Side-chain edits to a minibinder against a Novosphingobium BLUF protein

The target was a BLUF domain-containing protein from Novosphingobium, possibly a single domain of it. Its binding site was a largely helical surface, adjoined by a short stretch of strand and loop.

Target sequence: MRLWKLSYTSVAVGSHDEALRQAHEICARSEDRNARIGVSSVLTLHRGRFAQVLEGPEDAVRAALRRIIGDPRHHSLTVLADAPLVSRRYGAWAMAYRDPRAFLSEQLDDILQQTADVVRAMKATWH

The starting design was a 63-residue minibinder: MSEDELLERVRAKVLREGRRLRAEAMRSGDPDAYLESMRDLVRRAREVIENYDDQELAERFLR

Here is the predicted structure of the unmutated complex.
């Protein structure tokens, strides 16, 4: 089964403090399921919005997203990434909360990798 | 400025400047300059994140 990455942002229901407690509760409750289905994931809460990255077999990641879409603790879900994945970033974590600063730092690494890939493709086209 | 606001503004700046740098690279046909500029942008953004209490550093990056 091909590795897949899905990521999304959504609007948290309730106050920031309640949403943060819910994020930690979600991580605790999802860990065993994600481990069984081969999904690794991180969740963050920032300015009233959840963001989550899911990595794993395509069918498992899509099934997880369907459950997440139905979760009443948030609304207005927007998919940010939906693509094949060469290797996991969060493979040590079936489900973990990631503070927003660490999450942004990791996104910056991904941006550099994507840039390097684009540059490699541009150079290859010259032949 | 709060940490949450700083992180959002840093993210927005990187994405906006990244789009501009890519467009410039396509016009000039210089992919090495694109990569170099993106490395510098990310390095500066990471420095702001790691030193979030340095308001002058953040202001300089976000201007």

The site ran from the target's Pro100 to Trp126, with its His46 and Arg47 alongside, and the binder faced it with two helices. All structures were modeled, and every binding outcome was a prediction drawn from them rather than a measurement. Each candidate was built on, and compared with, the best design so far, called the template. Edits always refer to the binder.

(1) M38L replaced Met38, which lay in the second helix against the target's Thr115. Per the model, the edit probably impaired recognition of the target, and it was dropped. Leu38 kept Thr115 and reached Leu112, but binder Arg22 lost touch with target Val118, as did binder Ala45 with target Leu108. Branched leucine may have seated the helices less well than slender, flexible methionine.

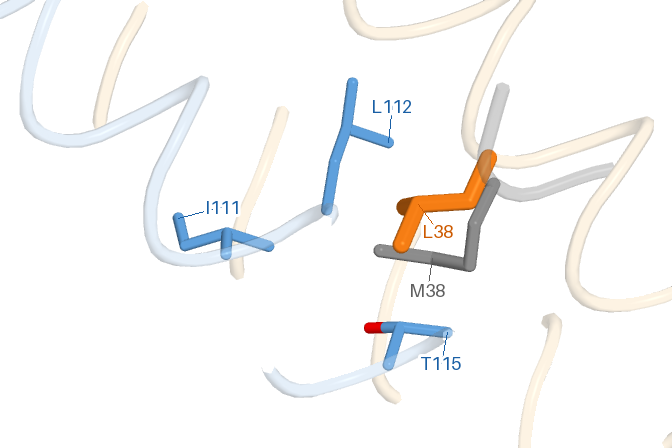
M38L beside the target's Ile111, Leu112 and Thr115, with the old side chain gray, the new one orange and target residues blue. The close-ups each come from a single predicted structure, whose polar contacts are dashed; the discussion ignores those that don't recur across predictions.

(2) R11H changed Arg11, a first-helix residue resting on the target's Leu104. The variant brought neither gain nor loss in predicted binding, and the template stood. His11 also rested on Leu104, suggesting that this contact did not depend on arginine's charge.

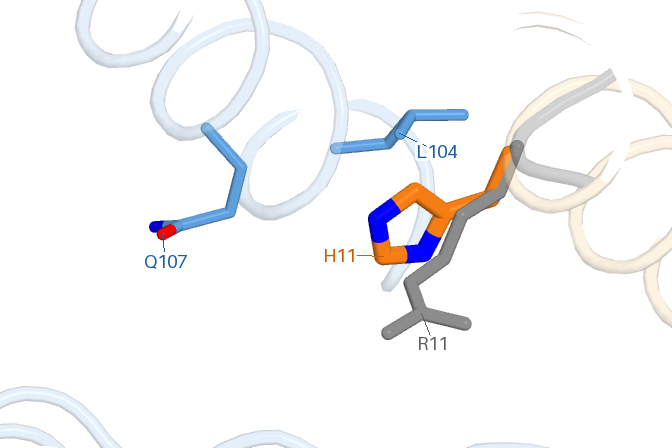
R11H near the target's Leu104 and Gln107.

(3) E3Q neutralized Glu3, which formed a salt bridge from the start of the first helix to the target's Arg101. Predicted affinity held, and the edit was not adopted. Gln3 only grazed Arg101. The bridge was probably worth little, as is common for ion pairs that compete with water.

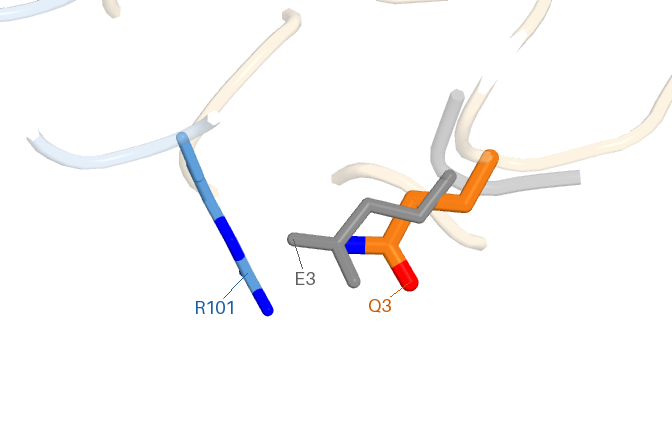
E3Q with the target's Arg101.

(4) P31I altered Pro31, early in the second helix, which touched the target's Val119, Met122, Lys123 and Trp126. The modeled interface was plausibly more stable, and this candidate became the template. Ile31 kept those neighbors except Trp126, while binder Arg46 gained a contact with target Leu108. The local contacts did not explain the gain; removing proline's backbone constraint may have let the helix settle differently.

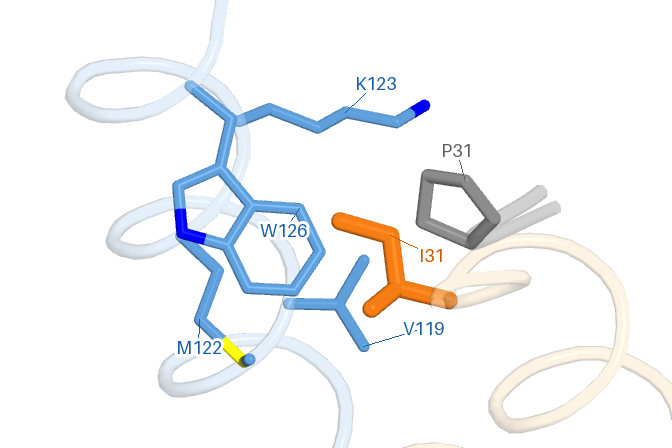
P31I among the target's Val119, Met122, Lys123 and Trp126.

(5) M38R put a positive charge in place of Met38, the neighbor of the target's Thr115. The predicted effect was strongly unfavorable for binding, and the edit was discarded. The binder could not be placed reliably, so its new contacts were unknown. A charge would probably be costly to bury near the target's nonpolar Ile111 and Leu112.

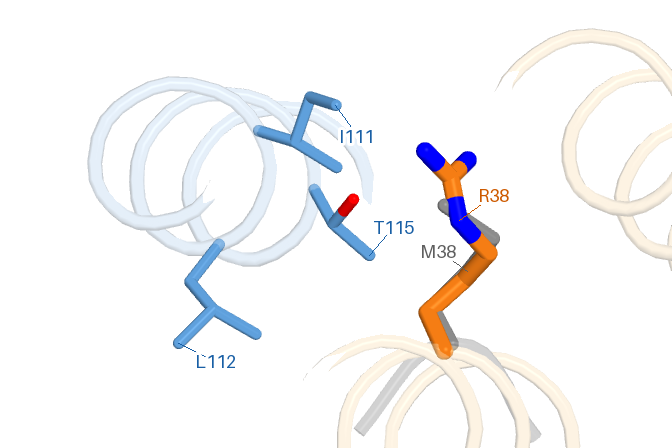
M38R beside the target's Ile111, Leu112 and Thr115.

(6) L7F enlarged Leu7, which nestled from the first helix against the target's Pro100, Arg101 and Leu104. The computed binding call was a large loss, and leucine stayed. No trustworthy arrangement of the complex emerged. Phenylalanine is also hydrophobic, so the likelier fault was a rigid ring too bulky for the space.

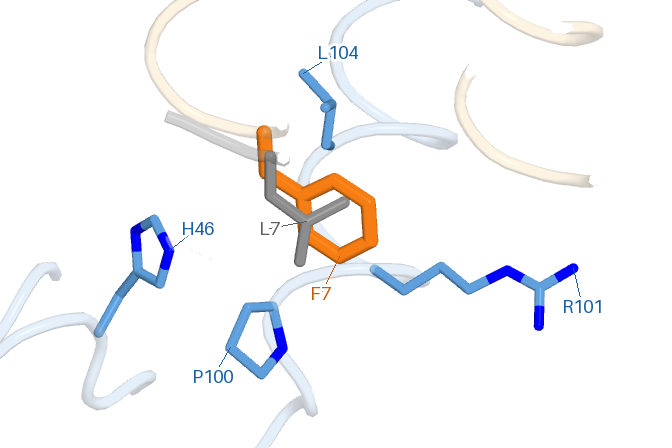
L7F among the target's His46, Pro100, Arg101 and Leu104.

(7) E5L replaced Glu5, a first-helix residue in only marginal contact with the target's Arg47. According to the model, recognition probably remained intact, and the edit was not kept. Leu5 was just as peripheral, so its nonpolar surface presumably found little to cover.

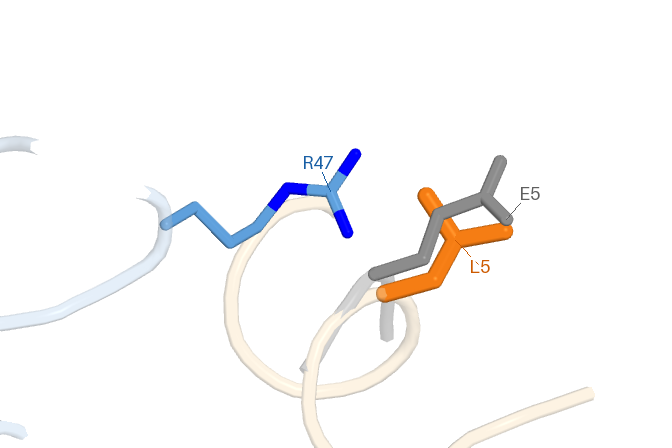
E5L near the target's Arg47.

(8) V42Y introduced a large aromatic group at Val42, which sat in the second helix against the target's Leu108 and Leu112. The variant was predicted to bind far worse and was dropped. Its position on the target was uncertain. Compact valine had suited this leucine surface, and tyrosine probably could not fit between the helices.

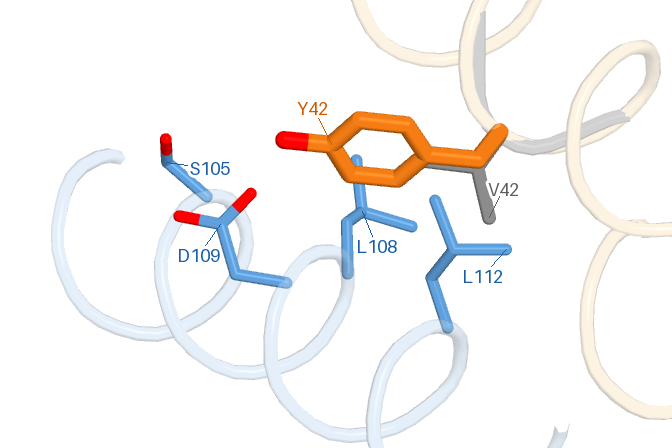
V42Y superimposed on the template, with the target's Ser105, Leu108, Asp109 and Leu112.

(9) V42H tried a smaller, polar ring in place of the same valine beside the target's Leu108 and Leu112. As a result, predicted affinity decreased sharply, and valine was retained. The binder adopted a different pose, in which His42 touched and hydrogen-bonded to the target's Thr115. The new bond evidently did not repay the loss of the original fit, and both rings pointed to a need for a small aliphatic residue.

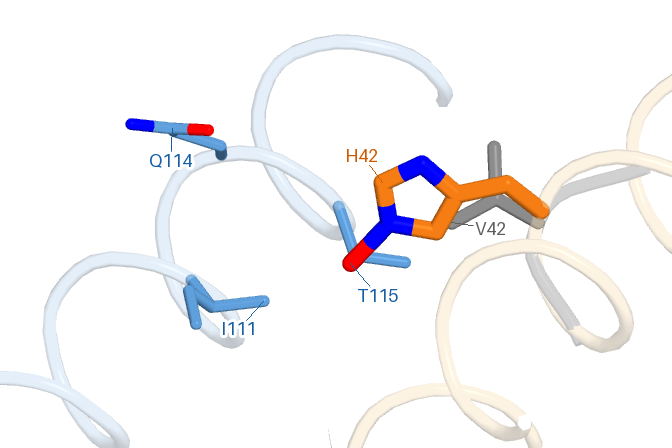
V42H with the two designs superimposed, showing the target's Ile111, Gln114 and Thr115.

(10) M38H placed histidine where Met38 met the target's Thr115. The predicted interface was plausibly much less stable, and the edit was rejected. The model gave no dependable placement. Taken with the leucine and arginine results, this suggested that the position needed both the nonpolar character and the pliable shape of methionine.

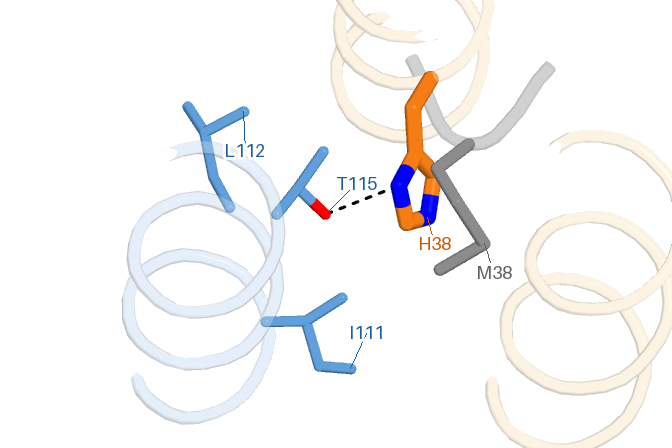
M38H beside the target's Ile111, Leu112 and Thr115.

(11) R46K exchanged the binder's Arg46, in the second helix, which hydrogen-bonded to the target's Ser105, leaned on Leu108 and formed a salt bridge with Asp109. The computed effect on binding was neutral, and the template was unchanged. Lys46 kept Leu108 and the salt bridge but lost the bond to Ser105. That bond appeared dispensable, although new contacts from binder Glu3, Ile49 and Tyr52 to target Arg101 may have compensated.

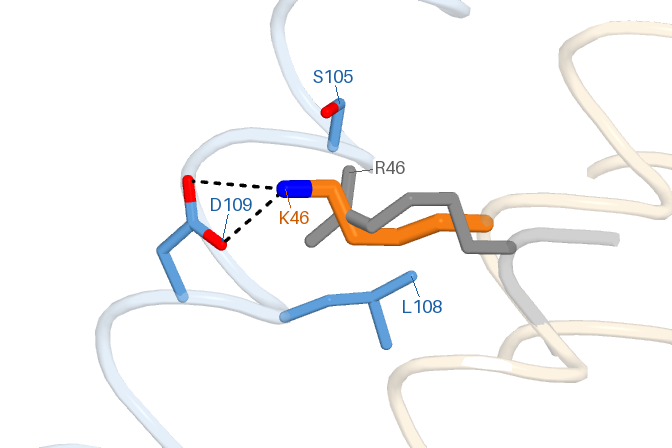
R46K with the target's Ser105, Leu108 and Asp109.

(12) E8D shortened Glu8, which lay along the target's Arg47 from the first helix and formed a salt bridge with it. The modeled binding call was a gain, and the edit was carried forward. Asp8 preserved the bridge and added a hydrogen bond to the target's His46, which binder Leu7 now touched too, although binder Ile49 lost a backbone hydrogen bond to target Arg101. The shorter side chain probably held its carboxylate where it could serve both His46 and Arg47.

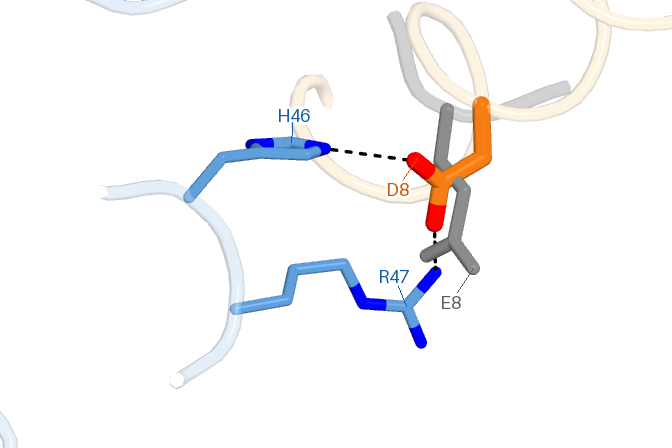
E8D with the target's His46 and Arg47.

(13) Y52Q replaced Tyr52, in the loop after the second helix, which only brushed the target's Arg101. The model indicated that recognition was probably unaffected, and the edit was set aside. Gln52 made similarly faint contact, so the aromatic ring had probably contributed little.

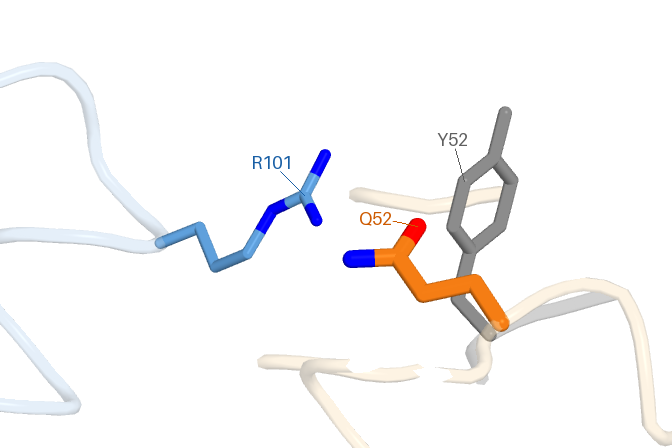
Y52Q near the target's Arg101.

(14) L7A trimmed Leu7, by then in contact with the target's His46, Pro100, Arg101 and Leu104. This variant was expected to bind far worse and was dropped. Ala7 scarcely reached His46 and Leu104, and binder Ile49 no longer lay against target Arg101. A methyl group probably left empty the space that leucine had filled.

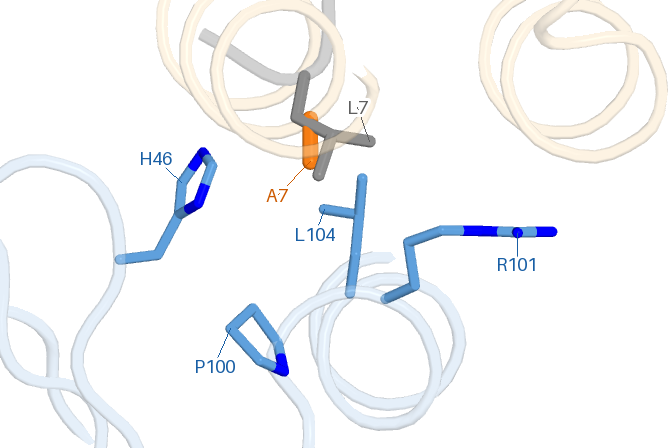
L7A among the target's His46, Pro100, Arg101 and Leu104.

(15) I31S put a small polar residue in place of Ile31, which in the current template touched the target's Val119, Met122, Lys123 and Trp126. Computed affinity held, and isoleucine remained. Ser31 kept only Val119 and Met122, while binder Tyr34 picked up target Val118. This tolerance suggested that the earlier gain owed more to removing proline than to adding hydrophobic bulk.

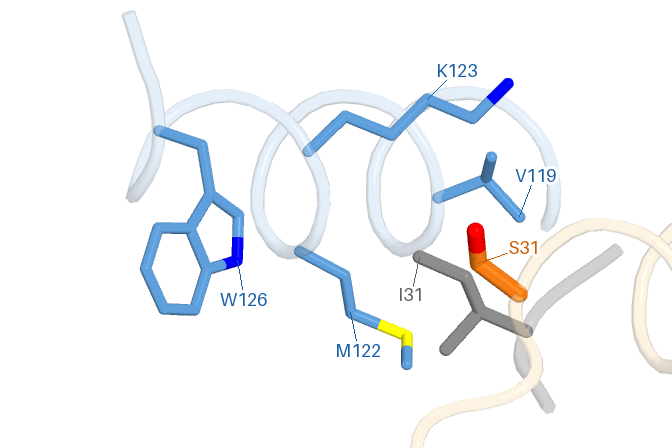
I31S among the target's Val119, Met122, Lys123 and Trp126.

(16) L7G removed the side chain of Leu7 from between the target's His46, Pro100, Arg101 and Leu104. The modeled interface was plausibly far less stable, and the edit was discarded. No reliable binding mode was found. Glycine can weaken a helix, but the losses with alanine and phenylalanine suggested that the main requirement was a side chain of leucine's size and shape.

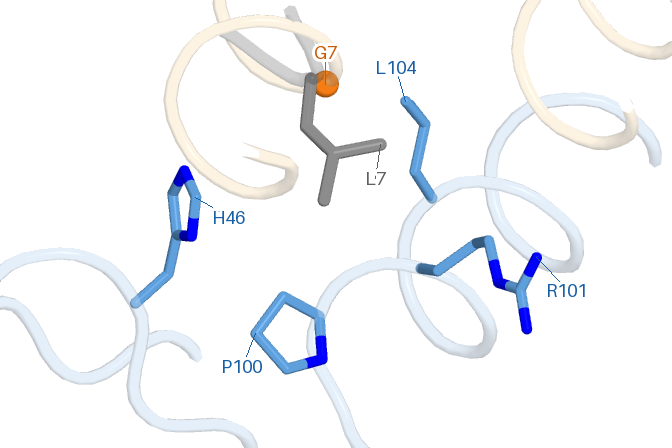
L7G superimposed on the template, with the target's His46, Pro100, Arg101 and Leu104.

(17) R11L substituted an aliphatic residue for Arg11, which still rested on the target's Leu104. The predicted effect was favorable for binding, and this candidate became the template. Leu11 contacted both Leu104 and Gln107. It probably covered this partly nonpolar patch better than charged arginine or polar histidine had.

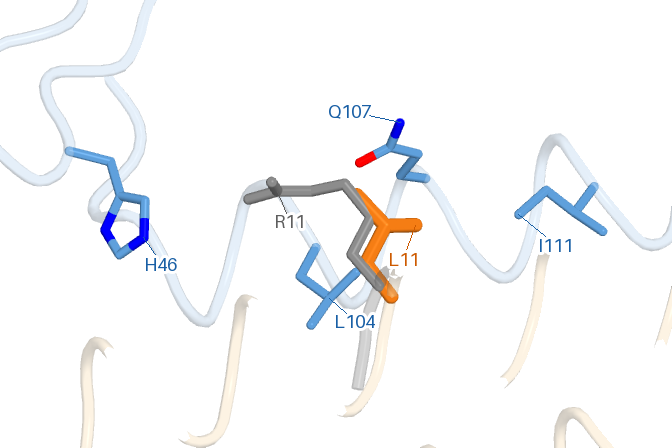
R11L near the target's His46, Leu104, Gln107 and Ile111.

(18) R46H replaced the binder's Arg46, then hydrogen-bonded to the side chain and backbone of the target's Ser105 and paired with Asp109. The computed binding call was a gain, and the edit joined the template. The binder's new His46 lay against Ser105 and Leu108 and hydrogen-bonded to Asp109. Since lysine had kept the salt bridge without benefit, a compact ring combining close packing with a polar bond may have suited this spot better than a long cation.

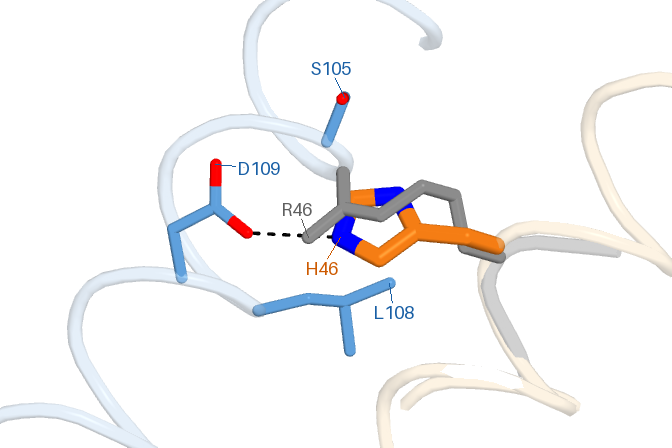
R46H with the target's Ser105, Leu108 and Asp109.

(19) D32E lengthened Asp32, the second-helix residue in a salt bridge with the target's Lys123. Per the model, recognition probably stayed as it was, and the edit was not adopted. Glu32 kept the bridge and also lay along the lysine, while binder Met26 lost contact with target Met122. Flexible lysine could presumably reach either acid.

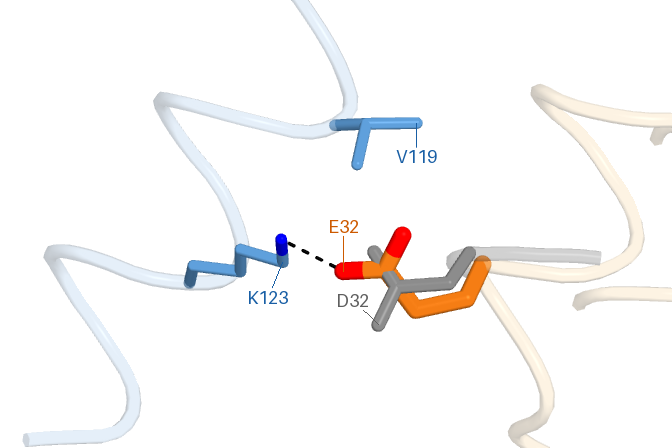
D32E near the target's Val119 and Lys123.

The best design overall carried E8D+R11L+P31I+R46H. It was predicted to bind far better than the starting design, and its interface was modeled with confidence.

Final sequence: MSEDELLDRVLAKVLREGRRLRAEAMRSGDIDAYLESMRDLVRRAHEVIENYDDQELAERFLR

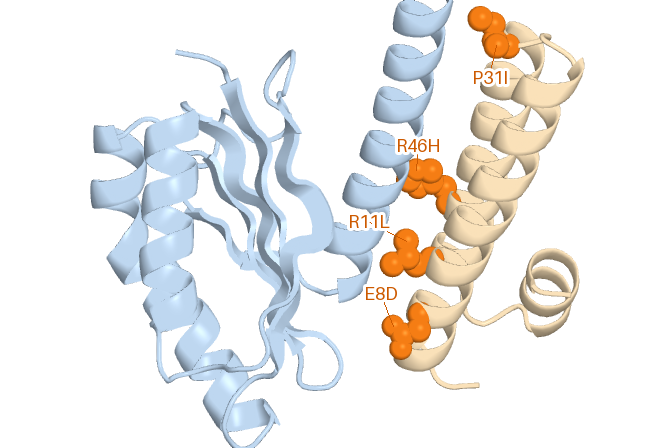
The whole final complex, with the target pale blue, the binder pale orange and the side chains that differ from the start as orange spheres.

The predictions favored, above all, a close nonpolar fit along the target's helical face. The most sensitive binder positions were Leu7 against the target's Pro100, Arg101 and Leu104, Met38 against Thr115, and Val42 against Leu108 and Leu112. Rings were disfavored at each, as were a smaller residue at position 7 and a branched or charged one at position 38. Leucine at position 11 was preferred to polar residues beside the target's Leu104 and Gln107.

Around this core, the predictions favored short polar side chains: binder Asp8 toward the target's His46 and Arg47, and binder His46 toward the target's Asp109. At position 31, isoleucine was preferred to proline, and serine served about as well as isoleucine. Positions 3, 5, 32 and 52 were indifferent to the edits tried. The modeled target thus favored well-fitted nonpolar residues at the center and compact hydrogen-bonding partners at the edge, with added bulk, buried charge and unfilled space in the core to be avoided.